Scientist: An arginine stands out at this site, on a loop with an aspartate just two positions away. The target is a bacterial cupin domain-containing protein, and the binder is a helical miniprotein of 87 residues.

Target sequence: MGGTTLAHAASPGARAASQHLMVRPDDVRWGPPAAALPPGAQMAVIEGDPAAAGKLFTFRFRFPAGYRIPPHFHPADEHVTVLSGELLMGMGEKFDASKAQALPPGSFAVMPATLRHFAFTRQPTEVQIHAVGPWGITYVNPEDDPRNTATGGAGMQKQP

Starting binder: MREALEELLELVEELLRRVTEEAKERLQEFARRTPLPEEMNQRVDGIYLVAWLQYPAGPDKDPEDYRYYRRRLREFAREVRRRIRRQ

Predicted structure:
Amino acid sequence: MGGTTLAHAASPGARAASQHLMVRPDDVRWGPPAAALPPGAQMAVIEGDPAAAGKLFTFRFRFPAGYRIPPHFHPADEHVTVLSGELLMGMGEKFDASKAQALPPGSFAVMPATLRHFAFTRQPTEVQIHAVGPWGITYVNPEDDPRNTATGGAGMQKQP
Amino acid sequence: MREALEELLELVEELLRRVTEEAKERLQEFARRTPLPEEMNQRVDGIYLVAWLQYPAGPDKDPEDYRYYRRRLREFAREVRRRIRRQ
Repeated sequence: MGGTTLAHAASPGARAASQHLMVRPDDVRWGPPAAALPPGAQMAVIEGDPAAAGKLFTFRFRFPAGYRIPPHFHPADEHVTVLSGELLMGMGEKFDASKAQALPPGSFAVMPATLRHFAFTRQPTEVQIHAVGPWGITYVNPEDDPRNTATGGAGMQKQP
Repeated sequence: MREALEELLELVEELLRRVTEEAKERLQEFARRTPLPEEMNQRVDGIYLVAWLQYPAGPDKDPEDYRYYRRRLREFAREVRRRIRRQ
């Protein structure tokens, strides 16, 4: 028996980090994307806290067909695994579909911190992301940030 | 900037009083319409992800996750207050 089995696994002071985790597809909780992403995607946190600096996390995106993420970069390396569909991804500061590579299910990519890249889909696509927090997206062109609209159609122009 | 930070503080304090679907929706709408410095945008998105995607069930479902969530919110509220004072 030893004291290492049940008492340590069940301890309230040792959060989930001391216990195993299994997440089946039906257990995944999908919701609206963070404001940094163009509308139409769904996001889910599989494990961890994407806001916690220095801590590993895992989340997933679901993209509809025709979804686009304009050129952007992240504060940390982003490890991408394609679970279904097809993710098209290219490097650089300009969106250019002719420079994208197709990543079918099972593909793996690392987008190093600060590397400018863009992505799009031609069919429904699901990917998993592993990274160290905090998660974020910085767009190369600030007008591409969904929080900033060049047309002024959003209510963002009402403050100043 | 000050007005945006004051609105953000009110939203965080609402979540500290009680996590409701309405409070979460207000935070998301704020984040979508309100330009902030990029590092503040990251932190607002992080709070949103925890509040919306990890903690849908309220304090009775998992008390340790609730305590963690509240600690992160209190830390963020303090930082927002510091930034308001610098305005």

Colleague: That is the target's Arg147, which forms salt bridges with the binder's Glu38 and Asp45. The binder's third helix also covers target Met43 and Val45, while its fourth reaches Asp49. Every structure and outcome here comes from computation, with nothing measured. Each round is compared with the baseline, the best design so far.

Scientist: Does N41Y+E64Y improve recognition of the target?

Colleague: No, predicted recognition worsens sharply. Binder Asn41 lies against target Arg147, and Glu64 grazes Ala14 and Arg15. With both tyrosines, the binder has no reliable placement, so neither mutation can be singled out. We keep the starting design.

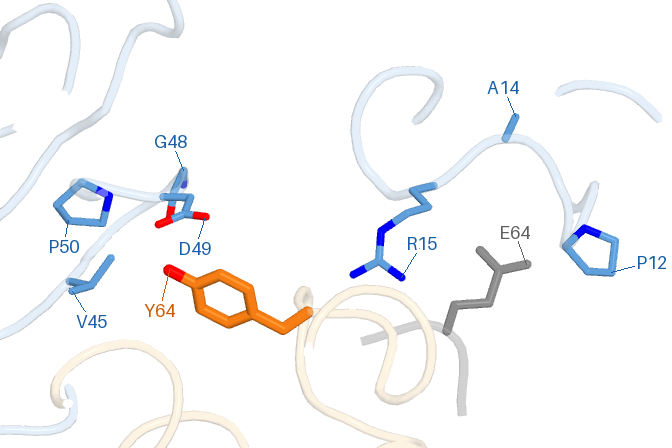
E64Y, overlaid on the earlier pose near target Ala14 and Arg15, with the old side chain gray, the new one orange and target residues blue. These views use one predicted model apiece and draw its polar contacts as dashes; only those that persist from model to model count as bonds in the text.

Scientist: Would L53Y bind more weakly or more strongly?

Colleague: Probably neither; the predictions are roughly equal. Like leucine, the tyrosine in helix 3 covers target Gly31, Met43 and Val45, and it adds several hydrogen bonds, mostly to the target's backbone. These bring no net benefit, so Leu53 stays.

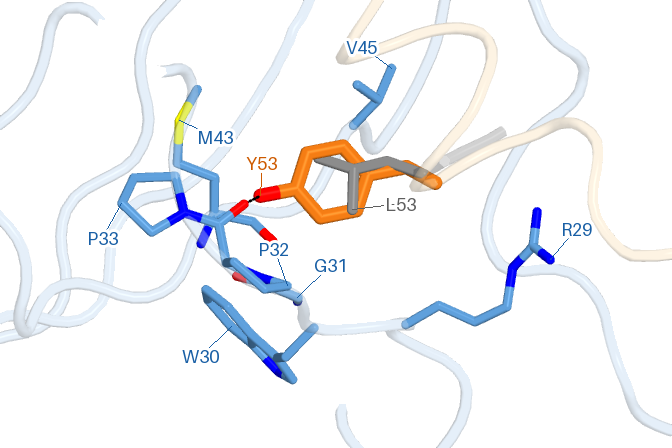
L53Y with target Gly31, Pro32, Met43 and Val45.

Scientist: With R32M+E64A, would the complex be more or less stable?

Colleague: About equally stable, as modelled. In helix 2, methionine keeps Arg32's contact with target Ala35 but loses its hydrogen bond to the Pro33 backbone. Ala64 only brushes target Ala14, and the binder shifts. Neither original charge seems essential, but the baseline is unchanged.

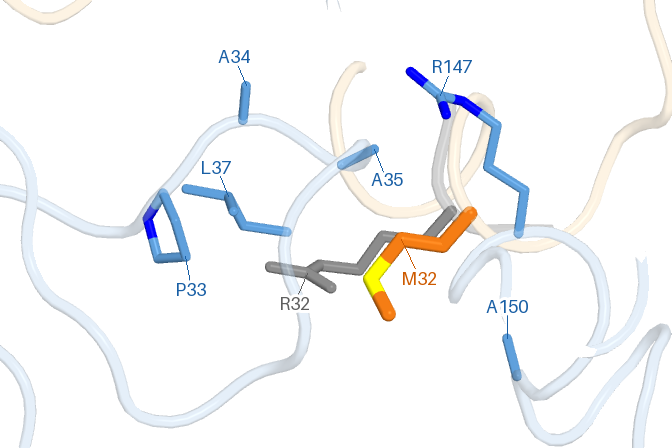
R32M near target Pro33 and Ala35.

Scientist: Does L49A favor or disfavor binding?

Colleague: Neither, by prediction. Leu49 in helix 3 rests against target Met43 and Pro50, whereas alanine touches Phe59 as the binder resettles. Binder Asp45 loses a backbone hydrogen bond but reaches target Trp135. The rearrangement may compensate for the smaller side chain. We retain leucine.

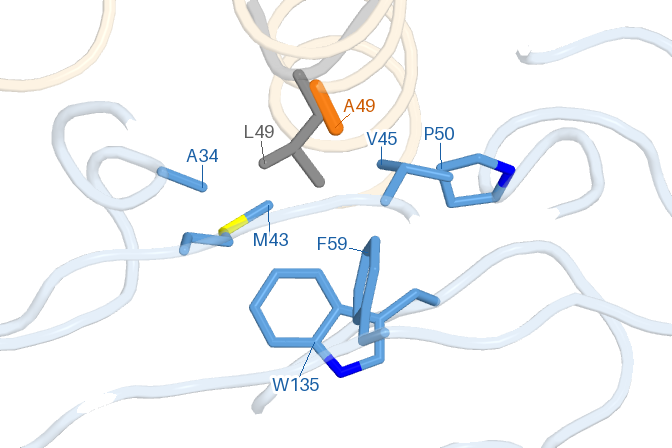
L49A among target Met43, Pro50, Phe59 and Trp135.

Scientist: Can you help me understand how R32I affects recognition?

Colleague: Predicted recognition is essentially the same. Isoleucine gives up the hydrogen bond to target Pro33 and only skims Ala35 and Arg147. The binder moves, and its Asp45 and Tyr48 also lose bonds to the target's backbone. Position 32 appears tolerant, and arginine remains.

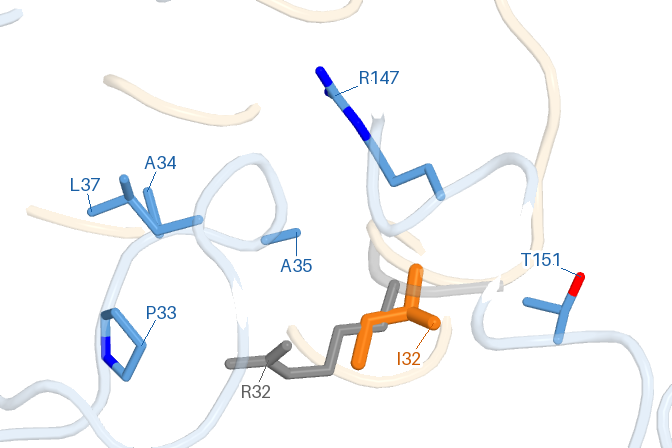
R32I near target Pro33, Ala35 and Arg147.

Scientist: Does A31E+R33Y give better recognition?

Colleague: No, it is predicted to worsen, so we drop the pair. In helix 2, Ala31 lightly touches target Ala35 and Arg147, and Arg33 grazes Met156. The variant has no dependable pose, and those faint contacts don't explain why.

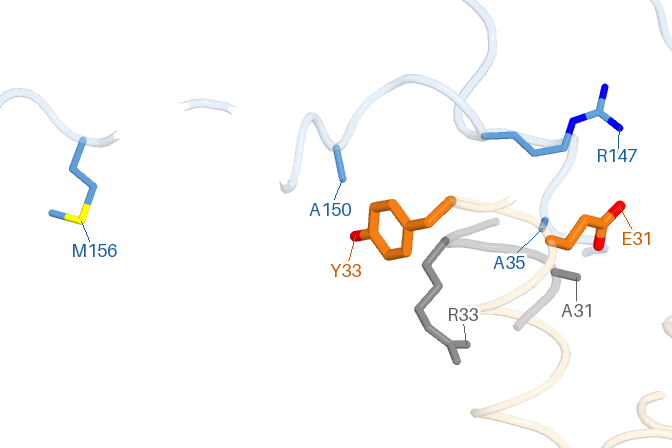
A31E+R33Y near target Ala35, Arg147 and Met156.

Scientist: Would R33S+N41K be a weaker binder or a stronger one?

Colleague: Much stronger, the predictions say, and it becomes the baseline. Ser33 makes no lasting contact. Lys41, in helix 3, still lies along target Arg147 as asparagine did, but adds a salt bridge to Asp145 and a hydrogen bond to Asn148. The binder shifts, and its Gln42 bonds to the target's Ile137 backbone. A long, positive side chain plausibly suits this spot, since Asp145 otherwise faces the binder's negative Glu38. Still, the two mutations share the credit.

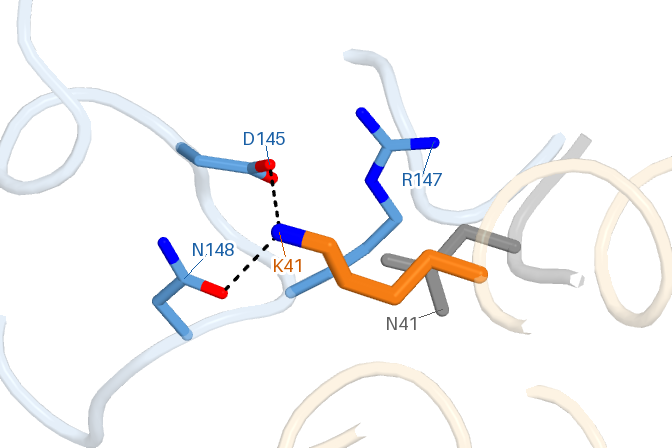
N41K with target Asp145, Arg147 and Asn148.

Scientist: Would D65A+Y68N make the complex more or less stable?

Colleague: Less stable in the model, so neither is kept. Both are in helix 4. Alanine loses Asp65's light contacts with target Ser11, Gly13 and Arg15. Asn68 still hydrogen-bonds to target Asp49 but cannot cover it as the tyrosine ring does. Either loss could matter.

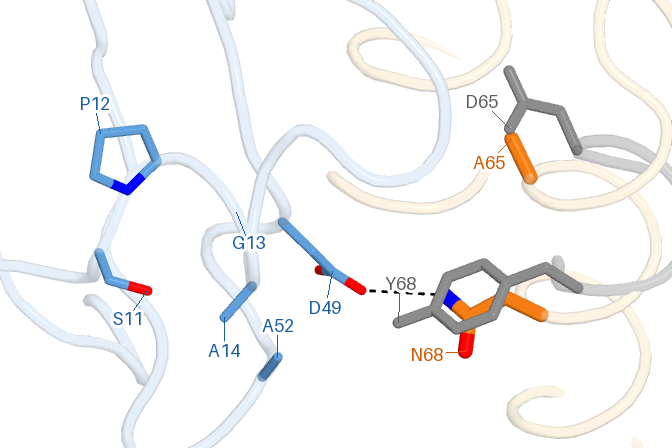
D65A+Y68N near target Ser11, Gly13 and Asp49.

Scientist: Is G46L favorable or unfavorable for binding?

Colleague: It is predicted to favor binding and joins the baseline. Gly46 in helix 3 hardly reaches target Ala51, while leucine nestles against both Ala51 and Pro134. The pose adjusts, bringing binder Trp52 against target Met43. Leucine probably fills a nonpolar gap, and it may also steady the helix.

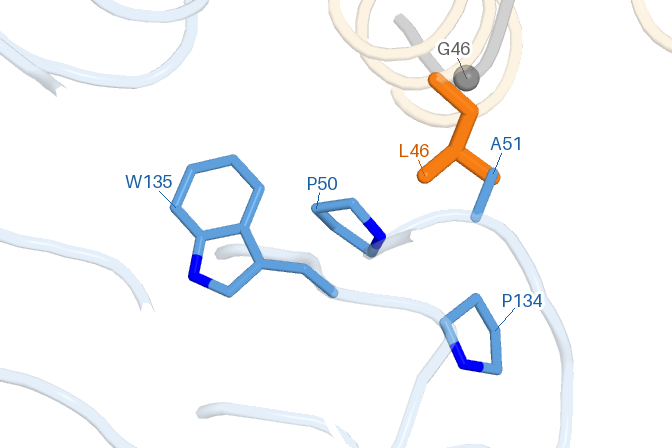
G46L with target Ala51 and Pro134.

Scientist: What does E38L+W52F do to recognition?

Colleague: Predicted recognition suffers, and the baseline stands. Leu38 removes a negative charge near target Asp145 but makes only glancing contacts. Trp52 spreads over target Arg29, Met43, Ala44 and Val45, whereas the smaller phenylalanine holds none of them. Binder Lys41 also loses its bonds to Asp145 and Asn148. The lost tryptophan surface is a plausible cause, but these helix 3 mutations aren't separated.

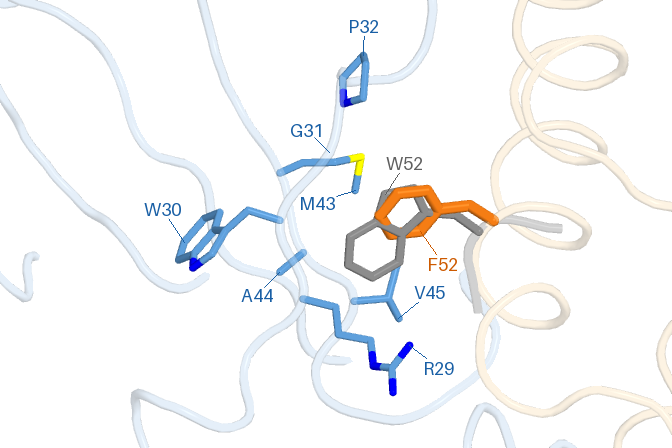
W52F near target Arg29, Met43, Ala44 and Val45.

Scientist: Does Y69F improve recognition?

Colleague: No, the prediction worsens, so tyrosine stays. Tyr69 in helix 4 leans on target Asp49, while phenylalanine has no persistent contact. Binder Trp52 and Tyr68 also lose contacts with target Met43 and Arg15, respectively. Only a hydroxyl is removed, suggesting that it helps seat the ring by this polar patch.

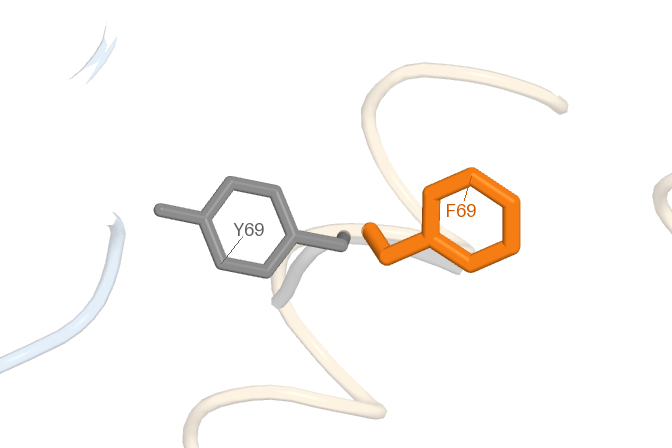
Y69F, with the old binder overlaid on the new pose and no target residue close enough to draw.

Scientist: Would K24I bind more weakly or more strongly?

Colleague: About equally, by prediction, and it isn't adopted. Neither side chain at this helix 2 position steadily touches the target. The binder shifts and its Gln42 gains hydrogen bonds to target Thr138 and Arg147, without overall benefit.

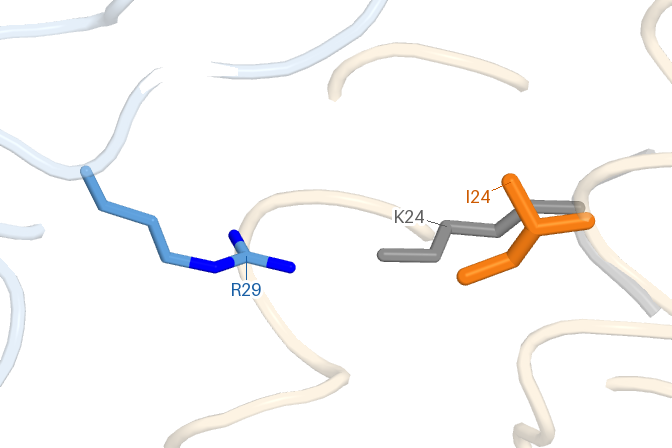
K24I with target Arg29.

Scientist: And with K24L, is the complex more or less stable?

Colleague: More stable, as computed, so this is the new baseline. Leucine makes no steady contact either. Elsewhere, binder Gln42 bonds to target Thr138 and Tyr48 meets Pro32, while other contacts lapse. The contacts don't clearly explain the gain. Leucine suits helices better than the beta-branched isoleucine, so the effect may lie within the binder.

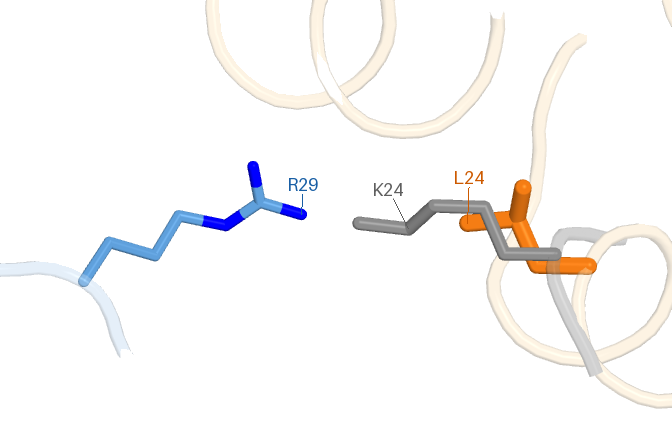
K24L with target Arg29.

Scientist: Does A31G help or hinder binding?

Colleague: It hinders predicted binding and is set aside. Glycine grazes target Ala35 and Arg147 just as alanine does, but binder Glu38 loses a salt bridge to Arg147, and Tyr48 leaves target Pro32. Glycine's flexibility may loosen helix 2.

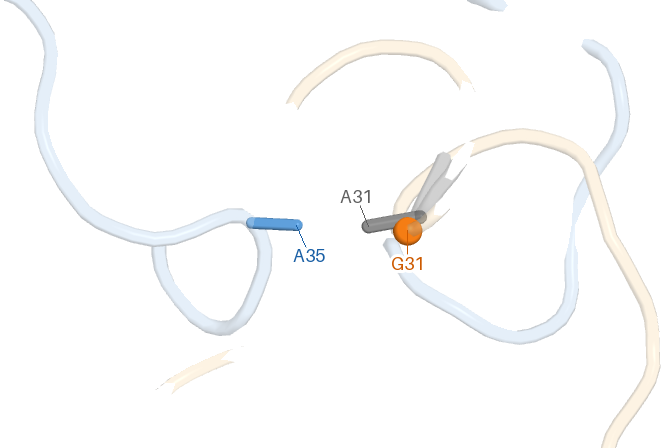
A31G near target Ala35, with the old binder overlaid on the new pose.

Scientist: How does T34S affect recognition?

Colleague: Recognition suffers badly in the prediction, so we keep threonine. Thr34, in the loop between helices 2 and 3, just brushes target Arg147, and serine loses that touch. Binder Lys41 also loses its salt bridge to target Asp145, Leu46 leaves Pro134, and Tyr48 leaves Pro32. Threonine's methyl group may brace the loop that positions helix 3.

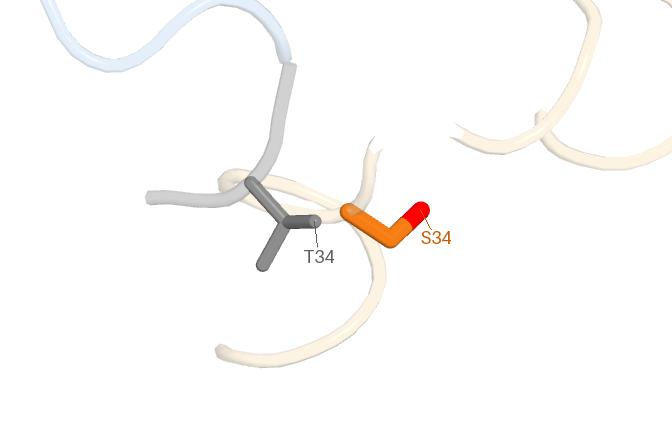
T34S, with no target residue close enough to draw.

Scientist: On the baseline that now carries Leu24, does Y69F improve recognition?

Colleague: No, predicted recognition worsens again, and Tyr69 remains. Here tyrosine only skims target Pro12, Gly48 and Asp49. Phenylalanine loses even that, and the salt bridge from binder Glu38 to target Arg147 disappears. The hydroxyl seems useful in both backgrounds.

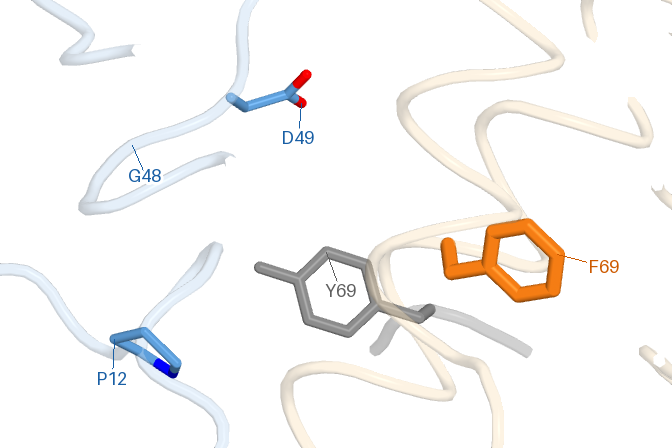
Y69F near target Pro12, Gly48 and Asp49.

Scientist: Would Q42D bind more weakly or more strongly?

Colleague: Far more weakly, according to the model, so it is dropped. Gln42 in helix 3 hydrogen-bonds to target Thr138 and the Ile137 backbone. The shorter aspartate trades those bonds for a salt bridge with Arg147, while binder Glu38 loses its own and Leu46 slips off target Pro134. Another acid may simply compete for the arginine, and it cannot donate hydrogen bonds as glutamine does.

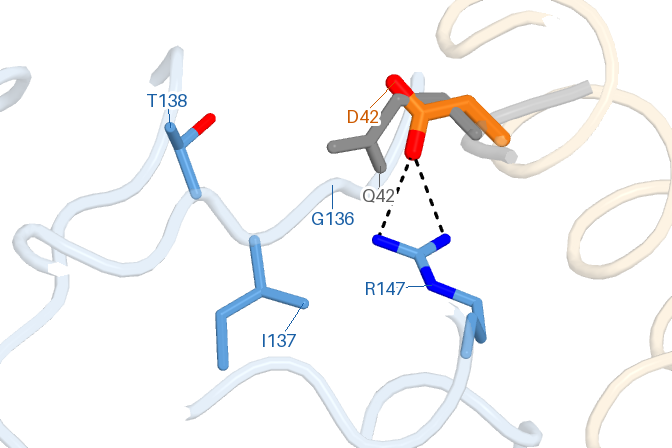
Q42D with target Ile137, Thr138 and Arg147.

Scientist: Would P56V leave the complex more or less stable?

Colleague: More stable, by prediction, and it is carried forward. Both proline and valine touch target Arg29 from helix 3. Binder Phe76 gains contact with target Ala51, and Gln42 switches its hydrogen bonding to the Trp135 backbone, though Trp52 loses a backbone bond to Arg29. Valine restores the backbone NH that proline lacks, which may let the helix settle better.

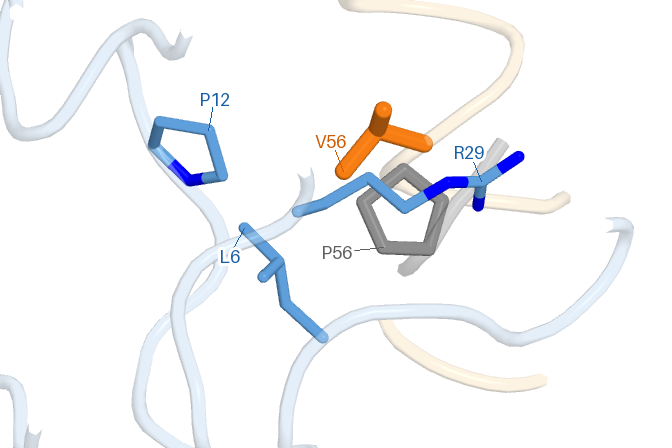
P56V with target Leu6, Pro12 and Arg29.

Scientist: Which design is best overall?

Colleague: The one with K24L+R33S+N41K+G46L+P56V. It is predicted to bind far better than the start, with a confidently modelled interface.

Final binder: MREALEELLELVEELLRRVTEEALERLQEFARSTPLPEEMKQRVDLIYLVAWLQYVAGPDKDPEDYRYYRRRLREFAREVRRRIRRQ

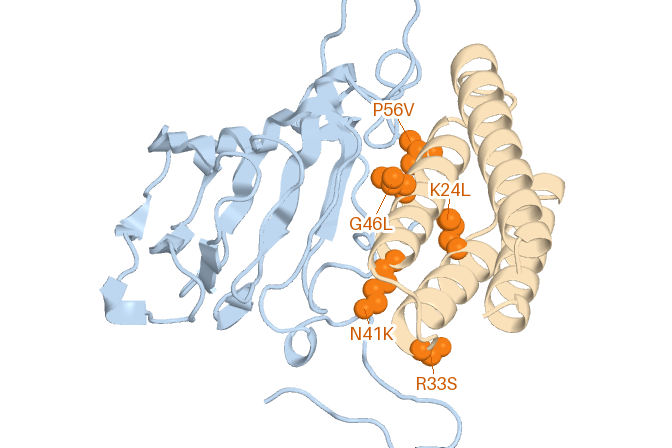
The final complex, with the target pale blue, the binder pale orange and side chains that differ from the start as orange spheres.

Scientist: So what does this target want from a binder?

Colleague: The predictions favor a helix with a polar end and a nonpolar stretch. At the polar end, binder Lys41 pairs with target Asp145, Asp45 pairs with Arg147, and a neutral Gln42 bonds to the backbone. Further along, Leu46 fills the space by target Ala51 and Pro134, Tyr48 covers Pro32 through Ala34, and the broad Trp52 ring spans Arg29 through Gly31 and Met43. Leucines at 49 and 53 cover the target's nonpolar strand residues, although alanine at 49 and tyrosine at 53 are tolerated. On helix 4, Tyr68, Tyr69 and Arg72 surround target Asp49, and Tyr69 finally bonds to the Ala14 and Gly48 backbones.

The predictions also favor Leu24 and Val56, possibly for the binder's own shape. They argue against aspartate at 42, serine at 34, glycine at 31 and phenylalanine at 69. Shrinking Trp52 or Tyr68 looks risky too, though each appears only in a paired mutation.